The target was a RelE/StbE family mRNA interferase toxin from a type II toxin-antitoxin system of Candidatus Peregrinibacteria.

Target sequence: MRIRIINTLPKFDKNWDSLSKESQTRAFKTIELFRVNPLHPSLRLHRLHGHLKKYWSISVDLHIRIILRFEGDTAHFFSIGTHALYKKK

Starting nanobody, numbered sequentially along the chain: QVQLVESGGGLVQAGGSLRLSCTASGRTLSNFSVAWFRQAPGKEREFLATVFFSDGETYYMDSVKGRFTISRDKGKNTVYLQMDSLKPEDTAVYYCTATLQSRISARYWGQGTQVTVSS

Predicted structure:
């Protein structure tokens, strides 16, 4: 698996802006690892279940996750945060 | 916005060393990650190492760990790749890339520098 392009959606951008500086730095390092090694164990990349089966999750830390979808060699980042994972959208 | 220029490539005998440089212009690298990739003829581009310019943290691909060292010079807006114990299999065009922390969807690439390792 190789990621050539990361596209961020408006909700992800809003979520990003609301993170603490520390969380943004950790997320940045997580995303750069995802670019070059998306199967790295620390990312805990896994497909979501149920009505969210088209989506995947990677972990920034114990609390913060990124929700994404793959399209060819592009990863589309939909949201980042703790509670964004449980809300519609 | 950011232009990256690689230098330091050339011809070297097996077992030798080279130091590659990647210098940025247009903006400082202070909030970037910078990575080295290489592409050998007929192969796909391969990641080698990353440094986070803010704190100097690094990450290496296992295949080059111990032989290659990535580092940064904040004052010169430059990232280096020190390559030791070179092998003919290291022959490739070497590229640097930069990714901005605030716009992770944007990635900048240099034009590359050729490294040729003779046996």
């Amino acid at each position: 698996m190789r990621i050539r392009i990361i596209n961020t959606l408006p909700k992800f951008d809003k979520n990003w802006d609301s993170l603490s500086k520390e969380s943004q730095t950790r997320a940045f390092k997580t995303i750069e690892l995802f670019r070059v090694n998306p199967l790295h164990p620390s990312l805990r990349l896994h497909r979501l279940h149920g009505h969210l089966k088209k989506y995947w999750s990677i972990s920034v830390d114990l609390h913060i996750r990124i929700i994404l979808r793959f399209e060819g060699d592009t990863a589309h980042f939909f949201s980042i945060g703790t509670h964004a994972l449980y809300k519609k959208k | 916005q950011v232009q990256l220029v690689e230098s330091g490539g050339g011809l070297v005998q097996a077992g030798g060393s080279l130091r590659l440089s990647c210098t940025a212009s247009g903006r400082t690298l202070s909030n970037f990650s910078v990575a080295w990739f290489r592409q050998a003829p007929g192969k796909e581009r391969e990641f080698l190492a990353t440094v986070f310019f803010s704190d100097g943290e690094t990450y290496y691909m296992d295949s080059v760990k111990g032989r290659f060292t990535i580092s940064r010079d904040k004052g010169k807006n430059t990232v280096y790749l020190q390559m030791d114990s070179l092998k003919p299999e290291d022959t490739a065009v070497y590229y640097c890339t930069a990714t901005l922390q605030s716009r992770i969807s944007a990635r900048y690439w240099g034009q590359g520098t050729q490294v040729t390792v003779s046996s």

All structures and outcomes here came from computed predictions, and none was measured.

## Step 1: binder Asp55 and Leu100

Aspartate 55 in CDR2 was mutated to alanine, and leucine 100 in CDR3 to lysine. Asp55 had formed a salt bridge with target Lys29, while Leu100 only grazed target Phe28.

The pair was predicted to be deleterious. Ala55 made no lasting contact, and Lys100 stayed peripheral. Losing the charge pair was the likeliest cost, which a new salt bridge from binder Arg107 to target Glu32 did not offset.

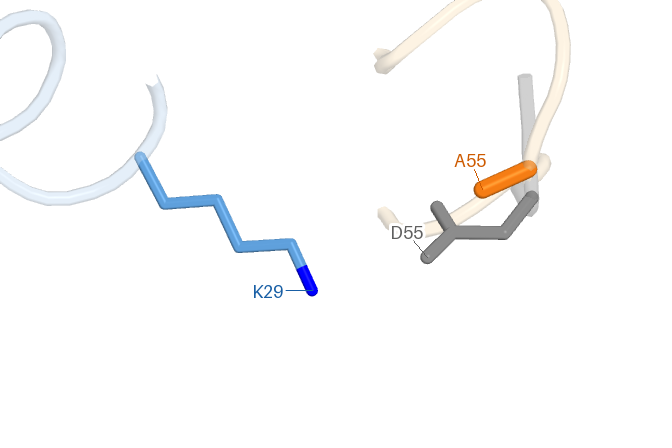
Aspartate 55 to alanine beside target Lys29, with the old side chain gray, the new one orange and target residues blue. In every panel, a dashed line is a polar contact in that particular model; the discussion ignores those that don't recur across predictions.

## Step 2: binder Tyr59 and Leu100

This step changed tyrosine 59 in CDR2 to aspartate and leucine 100 to phenylalanine. Tyr59 had lain against target Leu33 and Val36 and hydrogen-bonded to target Asn37; Leu100 had skimmed target Phe28.

The modelled interaction got weaker. Asp59 held none of the tyrosine's contacts, and Phe100 added nothing. A short, charged side chain was probably a poor cover for this hydrophobic patch.

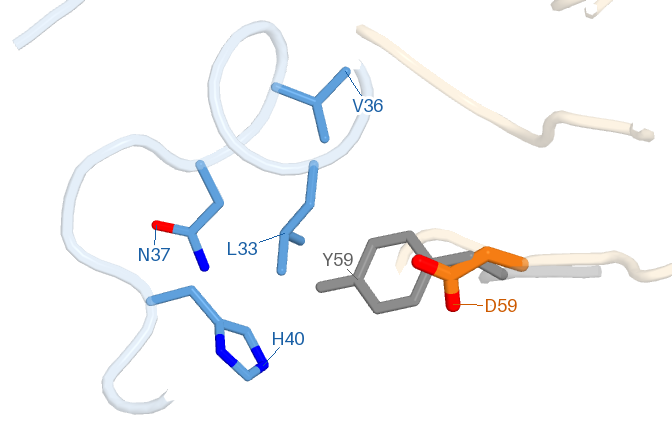
Tyrosine 59 to aspartate, with target Leu33, Val36, Asn37 and His40.

## Step 3: binder Phe52 and Thr99

Phenylalanine 52 in CDR2 became tyrosine, and threonine 99 in CDR3 became proline. Both had rested on the target helix at Phe28 and Glu32. Phe52 also touched target Lys29, and Thr99 hydrogen-bonded to that glutamate.

The variant ranked far lower, and no reliable complex emerged. Proline may have distorted the base of CDR3, or the tyrosine hydroxyl may have crowded the helix.

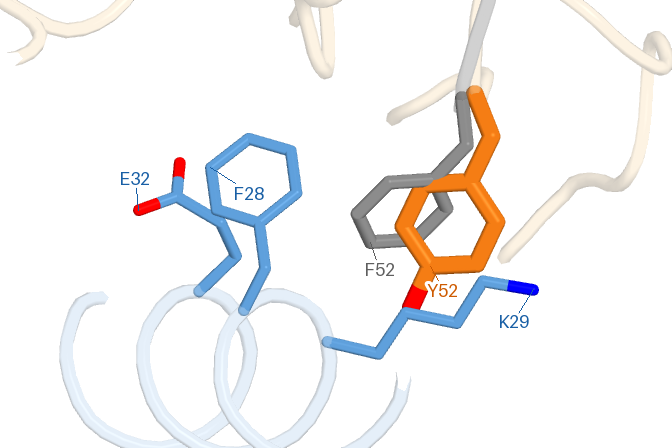
Phenylalanine 52 to tyrosine, overlaid on the earlier pose, with target Phe28, Lys29 and Glu32.

## Step 4: binder Tyr59 and Ile104

The mutations were tyrosine 59 to threonine and isoleucine 104 to glycine. Tyr59 had covered target Leu33 and Val36. From CDR3, Ile104 had nestled among target Thr8, Phe12, Phe28, Ile31 and Phe77, with its backbone hydrogen-bonded to target Arg35.

Predicted affinity was much lower, and the binder could not be placed with confidence. Shrinking both side chains presumably removed too much hydrophobic contact.

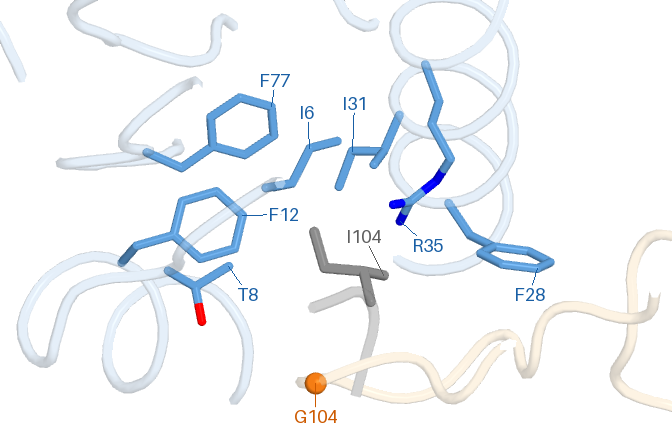
Isoleucine 104 to glycine, with target Ile6, Thr8, Phe12, Phe28, Ile31, Arg35 and Phe77.

## Step 5: binder Asp55 and Ser105

Aspartate 55, the partner of target Lys29, was mutated to glutamine. Serine 105 in CDR3, which had brushed target Ile6 and Arg35, was mutated to isoleucine.

This design scored below the current lead. Gln55 only grazed target Thr25 and Lys29, and Ile105 barely reached target Ile6, Asn7 and Thr8, although binder Gln101 gained a hydrogen bond to target Thr25. As in step 1, the missing negative charge was a plausible cause.

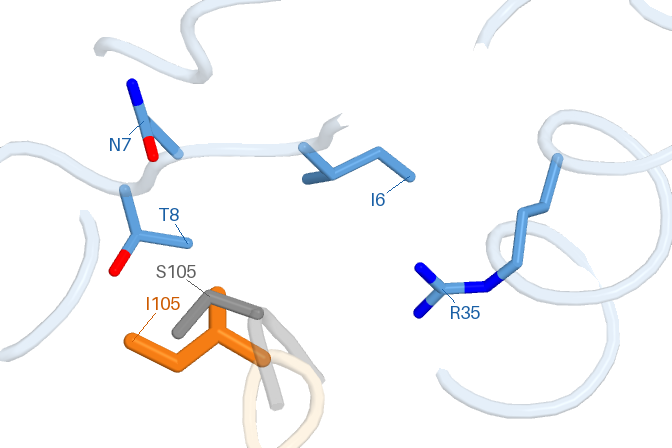
Serine 105 to isoleucine, with target Ile6, Asn7, Thr8 and Arg35.

## Step 6: binder Asp55 and Thr99

This step took aspartate 55 to tyrosine and threonine 99 to glutamine. Asp55 had paired with target Lys29, and Thr99 had touched target Phe28 and hydrogen-bonded to target Glu32.

The result ranked lower. Tyr55 made no salt bridge, and Gln99 stayed on Phe28 but moved its hydrogen bond to target Arg35. Binder Ser33 and Phe52 also lost contact with Glu32, and binder Tyr59 with target Leu33. The longer glutamine may have loosened the fit along the helix, despite new polar contacts from binder Gln101 and Arg107.

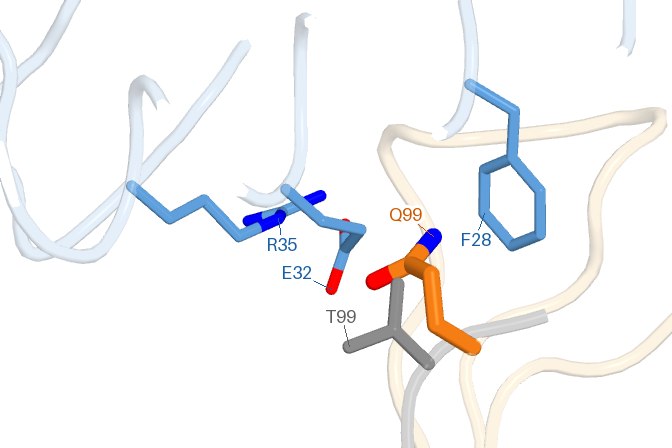
Threonine 99 to glutamine, with target Phe28, Glu32 and Arg35.

## Step 7: binder Tyr59 and Ile104

Tyrosine 59 to aspartate was combined with isoleucine 104 to leucine. Tyr59 had sat on target Leu33 and Val36, and Ile104 in the hydrophobic pocket around target Phe12, Phe28 and Ile31.

The combination was predicted to be strongly deleterious and gave no dependable pose. Asp59 had accompanied a smaller loss in step 2, which suggested that the pocket was sensitive even to side-chain branching. Leu104 was not tested alone, however.

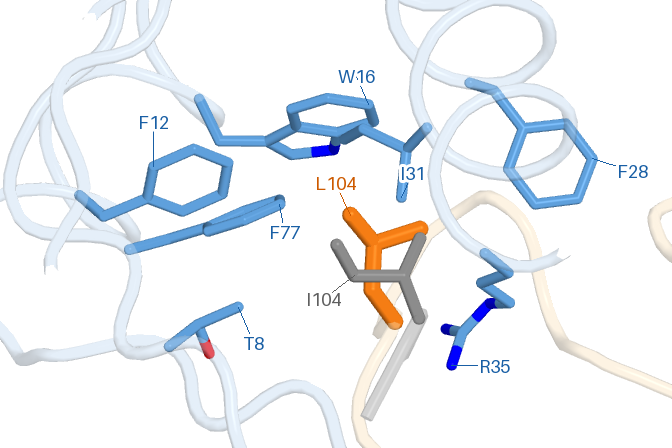
Isoleucine 104 to leucine, with target Thr8, Phe12, Trp16, Phe28, Ile31, Arg35 and Phe77.

## Step 8: binder Phe32 and Ser33

In CDR1, phenylalanine 32 became leucine and serine 33 became alanine. Phe32 had barely met target Phe28, whereas Ser33 lay against it and hydrogen-bonded to target Glu32.

The modelled interaction got stronger, and this design became the current lead. Ala33 rested on Phe28 and Glu32 without the hydrogen bond, Leu32 remained marginal, and binder Tyr59 gained contact with target His40. A methyl group may have suited the aromatic neighbour better than a hydroxyl, though either mutation could have been responsible.

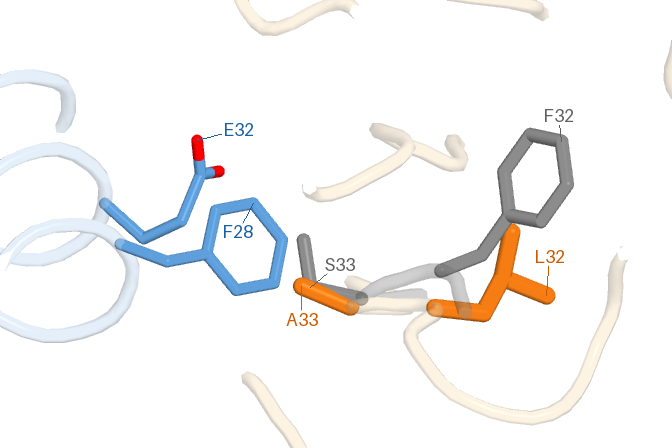
Serine 33 to alanine and phenylalanine 32 to leucine, with target Phe28 and Glu32.

## Step 9: binder Ser54 and Arg107

Serine 54 in CDR2 was mutated to aspartate, and arginine 107 in CDR3 to glutamate. Ser54 had no lasting contact, while Arg107 pressed against the like-charged target Arg35.

Predicted affinity was higher, and both mutations were carried forward. Glu107 only brushed target Arg4 and Arg35, and Asp54 made no steady contact. Binder Ile104 now reached target Trp16 and binder Gln101 reached target Gln24, while binder Ala33 left target Glu32. Relief of repulsion and a better charge match to this basic target were the likely reasons.

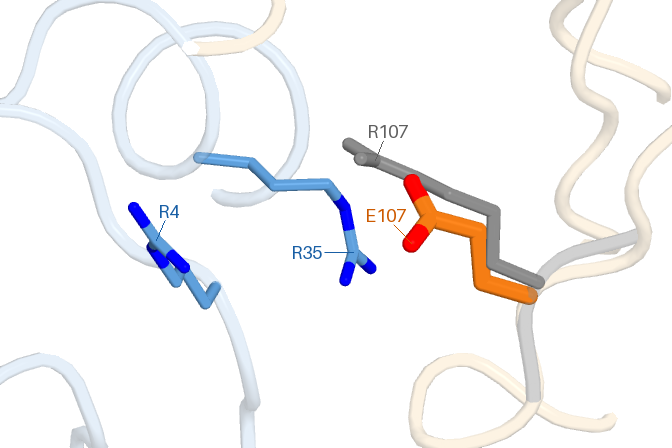
Arginine 107 to glutamate, with target Arg4 and Arg35.

## Step 10: binder Ala33 and Glu107

The mutations were alanine 33 to tryptophan and glutamate 107 to glutamine. Ala33 had sat against target Phe28, and Glu107 lightly touched target Arg4 and Arg35.

The variant scored far below the current lead, with no trustworthy pose. There was probably no room for an indole ring so close to the helix, and the lost charge may have added to the cost.

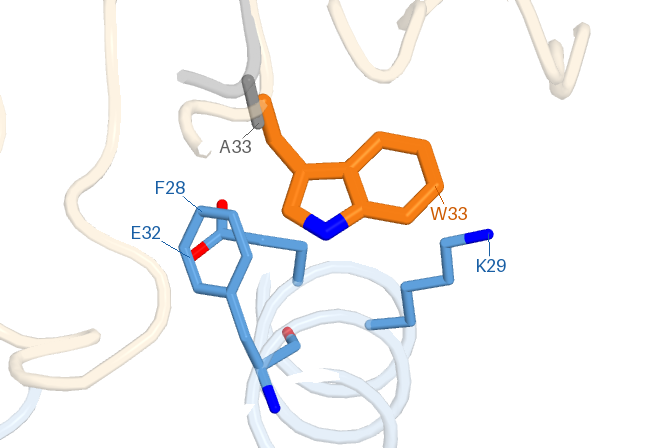
Alanine 33 to tryptophan, overlaid on the earlier pose, with target Phe28, Lys29 and Glu32.

## Step 11: binder Ala33 and Ile104

This step changed alanine 33 to proline and isoleucine 104 to proline. Both had touched target Phe28. Ile104 also contacted target Thr8, Phe12, Trp16 and Ile31, and its backbone hydrogen-bonded to target Arg35.

The design ranked much lower, and its placement was uncertain. Proline restricts the backbone and lacks an amide hydrogen, so either loop could have lost its fit.

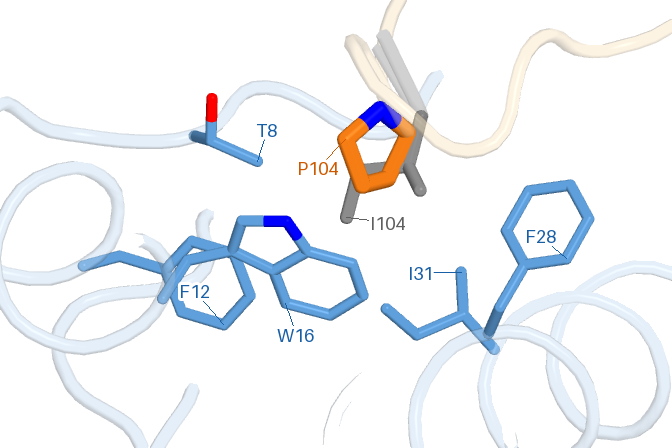
Isoleucine 104 to proline, with target Thr8, Phe12, Trp16, Phe28 and Ile31.

## Step 12: binder Leu32 and Phe52

Leucine 32 to methionine was paired with phenylalanine 52 to methionine. Leu32 had skimmed target Phe28, and Phe52 had lain across target Phe28, Lys29 and Glu32.

These mutations were predicted to be beneficial and gave the new current lead. Met52 kept Phe28 and Lys29, while Met32 had no stable contact. Binder Asn31 gained a hydrogen bond to target Lys21 and binder Tyr59 reached target Lys29, although binder Gln101 left target Gln24. The loops may have settled more comfortably, but the contacts did not single out either methionine.

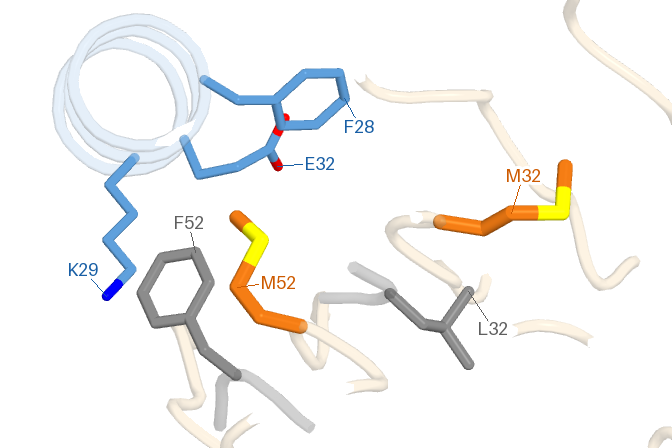
Phenylalanine 52 to methionine and leucine 32 to methionine, with target Phe28, Lys29 and Glu32.

## Step 13: binder Asp55 and Glu57

In CDR2, aspartate 55 became tyrosine and glutamate 57 became lysine. Each had formed a salt bridge with target Lys29.

The modelled interaction got much weaker, and no convincing pose remained. Removing the acids and placing a positive charge beside Lys29 probably turned attraction into repulsion.

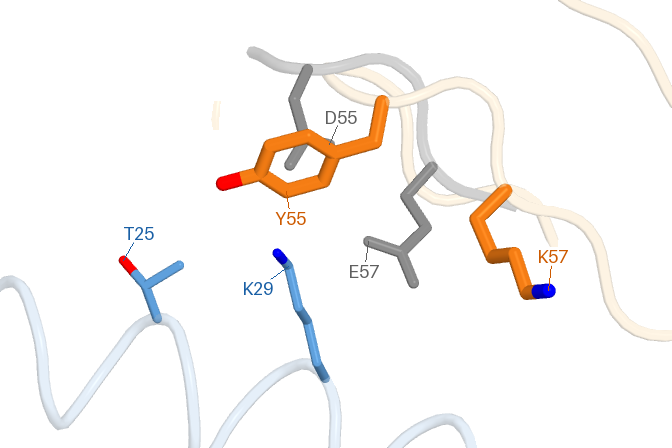
Aspartate 55 to tyrosine and glutamate 57 to lysine, with target Thr25 and Lys29.

## Step 14: binder Met52 and Thr58

Methionine 52 to phenylalanine restored the original residue, and threonine 58 to alanine changed another CDR2 position. Met52 had touched target Phe28 and Lys29; Thr58 had no lasting contact.

The pair was predicted to be neutral, so the current lead stayed. Phe52 regained target Glu32, and Ala58 stayed clear of the target. Binder Gln101 picked up target Lys21, Gln24 and Thr25, while binder Tyr59 lost target Lys29. Position 52 apparently accepted either hydrophobic residue, so Met52 alone was unlikely to explain step 12.

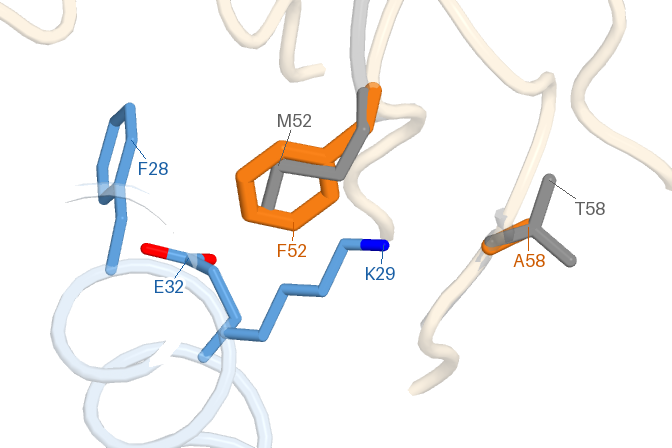
Methionine 52 to phenylalanine and threonine 58 to alanine, with target Phe28, Lys29 and Glu32.

## Step 15: binder Tyr59 and Ile104

Tyrosine 59 was mutated to lysine and isoleucine 104 to tyrosine. Tyr59 had spanned target Lys29, Glu32, Leu33 and Val36, and Ile104 had sat against target Phe12, Trp16 and Phe28.

Predicted affinity was far lower. Lys59 kept its predecessor's contacts except Lys29. Tyr104 touched target Thr8, Trp16, Phe28 and Ile31 and hydrogen-bonded to target Arg35, but lost Phe12. The contacts alone did not explain so large a drop; a poorly seated ring or extra positive charge near Lys29 may have contributed.

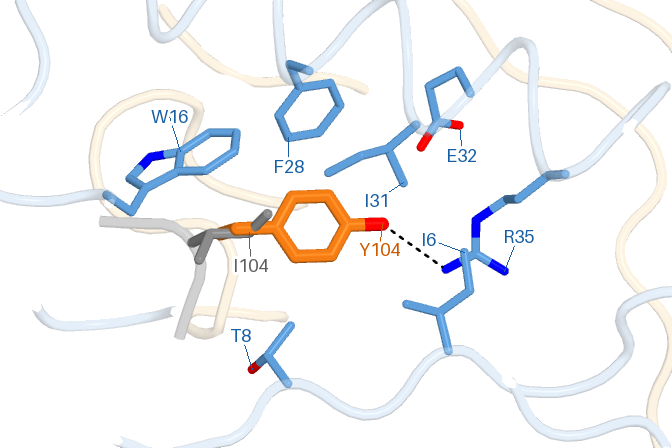
Isoleucine 104 to tyrosine, with target Ile6, Thr8, Trp16, Phe28, Ile31, Glu32 and Arg35.

## Step 16: binder Thr99 and Ser105

In CDR3, threonine 99 became isoleucine and serine 105 became threonine. Thr99 had rested on target Phe28, and Ser105 had grazed target Asp13.

The variant scored below the current lead. Ile99 added target Arg35, Thr105 met target Asn7 and Thr8, and binder Ala33 and Ile104 also gained contacts. However, binder Asn31 lost its hydrogen bond to target Lys21, and framework residues Glu44 and Phe47 lost packing on target Arg4 and Arg35, respectively. Extra bulk in CDR3 may have come at the expense of the interface's edges.

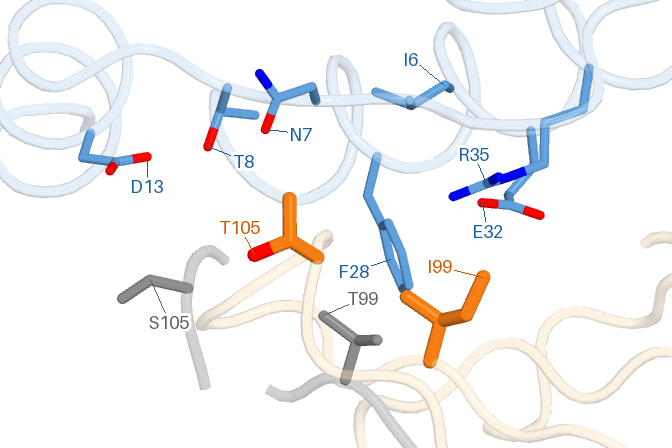
Threonine 99 to isoleucine and serine 105 to threonine, with target Ile6, Asn7, Thr8, Asp13, Phe28, Glu32 and Arg35.

## Step 17: binder Asn31 and Ser102

The mutations were asparagine 31 to serine in CDR1 and serine 102 to asparagine in CDR3. Asn31 had hydrogen-bonded to target Lys21, and the backbone of Ser102 to target Gln24.

This design ranked far lower, and its pose shifted. Ser31 only brushed target Phe28, and Asn102 barely met target Trp16 and Gln24. Binder Glu44 lost its salt bridge to target Arg4, though new contacts formed with target Glu32 and Asn37. The lost hydrogen bonds may have helped set the binder's orientation.

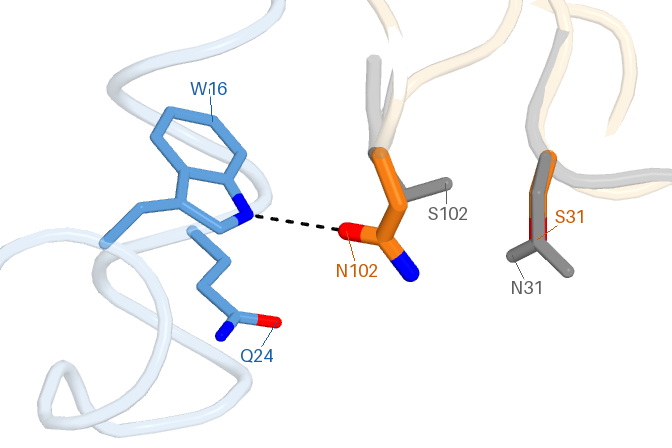
Serine 102 to asparagine and asparagine 31 to serine, with the old binder overlaid on the new pose and target Trp16 and Gln24 drawn.

## Step 18: binder Glu57 and Arg103

Glutamate 57 was mutated to serine, and arginine 103 in CDR3 to glycine. Glu57 had lain along target Lys29 and formed a salt bridge with it, while Arg103 lightly touched target Trp16 and Asp17.

The pair was predicted to be strongly deleterious, leaving no reliable pose. Serine could not supply the lost charge, and glycine may have loosened the loop next to binder Ile104.

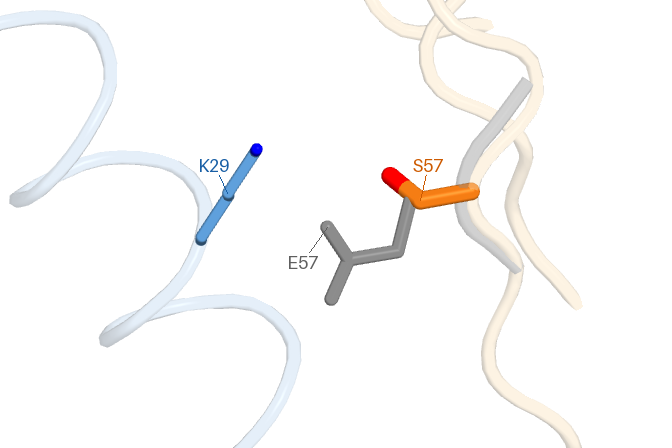
Glutamate 57 to serine, overlaid on the earlier pose, with target Lys29.

## The final design

The design from step 12 was the best overall. It ranked far higher than the start and had a confidently predicted interface. It carried phenylalanine 32 to methionine, serine 33 to alanine, phenylalanine 52 to methionine, serine 54 to aspartate and arginine 107 to glutamate.

Final sequence: QVQLVESGGGLVQAGGSLRLSCTASGRTLSNMAVAWFRQAPGKEREFLATVMFDDGETYYMDSVKGRFTISRDKGKNTVYLQMDSLKPEDTAVYYCTATLQSRISAEYWGQGTQVTVSS

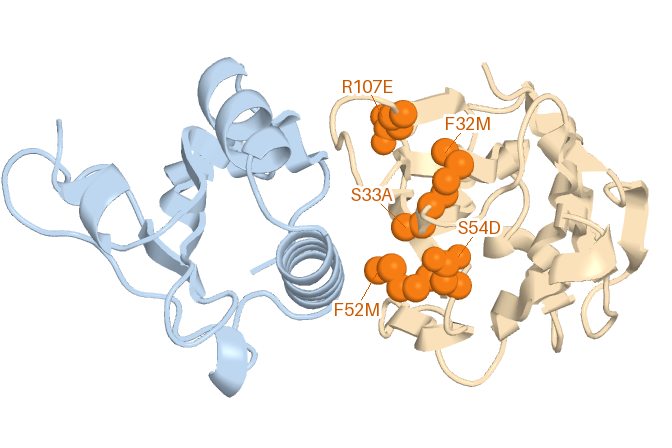
The whole final complex, with the target pale blue, the binder pale orange and side chains that differ from the start as orange spheres.

## What the target wants

Because mutations came in pairs, individual preferences remained inferences. The predictions favored hydrophobic contact around target Phe28, using alanine at binder position 33, methionine or phenylalanine at 52 and threonine at 99. They also favored binder Ile104 against target Phe12, Trp16 and Phe28, and binder Tyr59 over target Leu33 and Val36. Every variant that replaced Thr99, Ile104 or Tyr59 ranked lower.

Around this core, the predictions favored acidic binder residues: Asp55 and Glu57 at target Lys29, framework Glu44 at target Arg4, and Glu107 near target Arg35, introduced together with Asp54. Hydrogen bonds from binder Asn31 to target Lys21 and from the Ser102 backbone to target Gln24 also appeared worth keeping.

The predictions argued against removing the acids at Lys29, placing positive charge near Lys29 or Arg35, adding bulk at binder positions 33 or 99, and putting proline or glycine at the tested loop positions.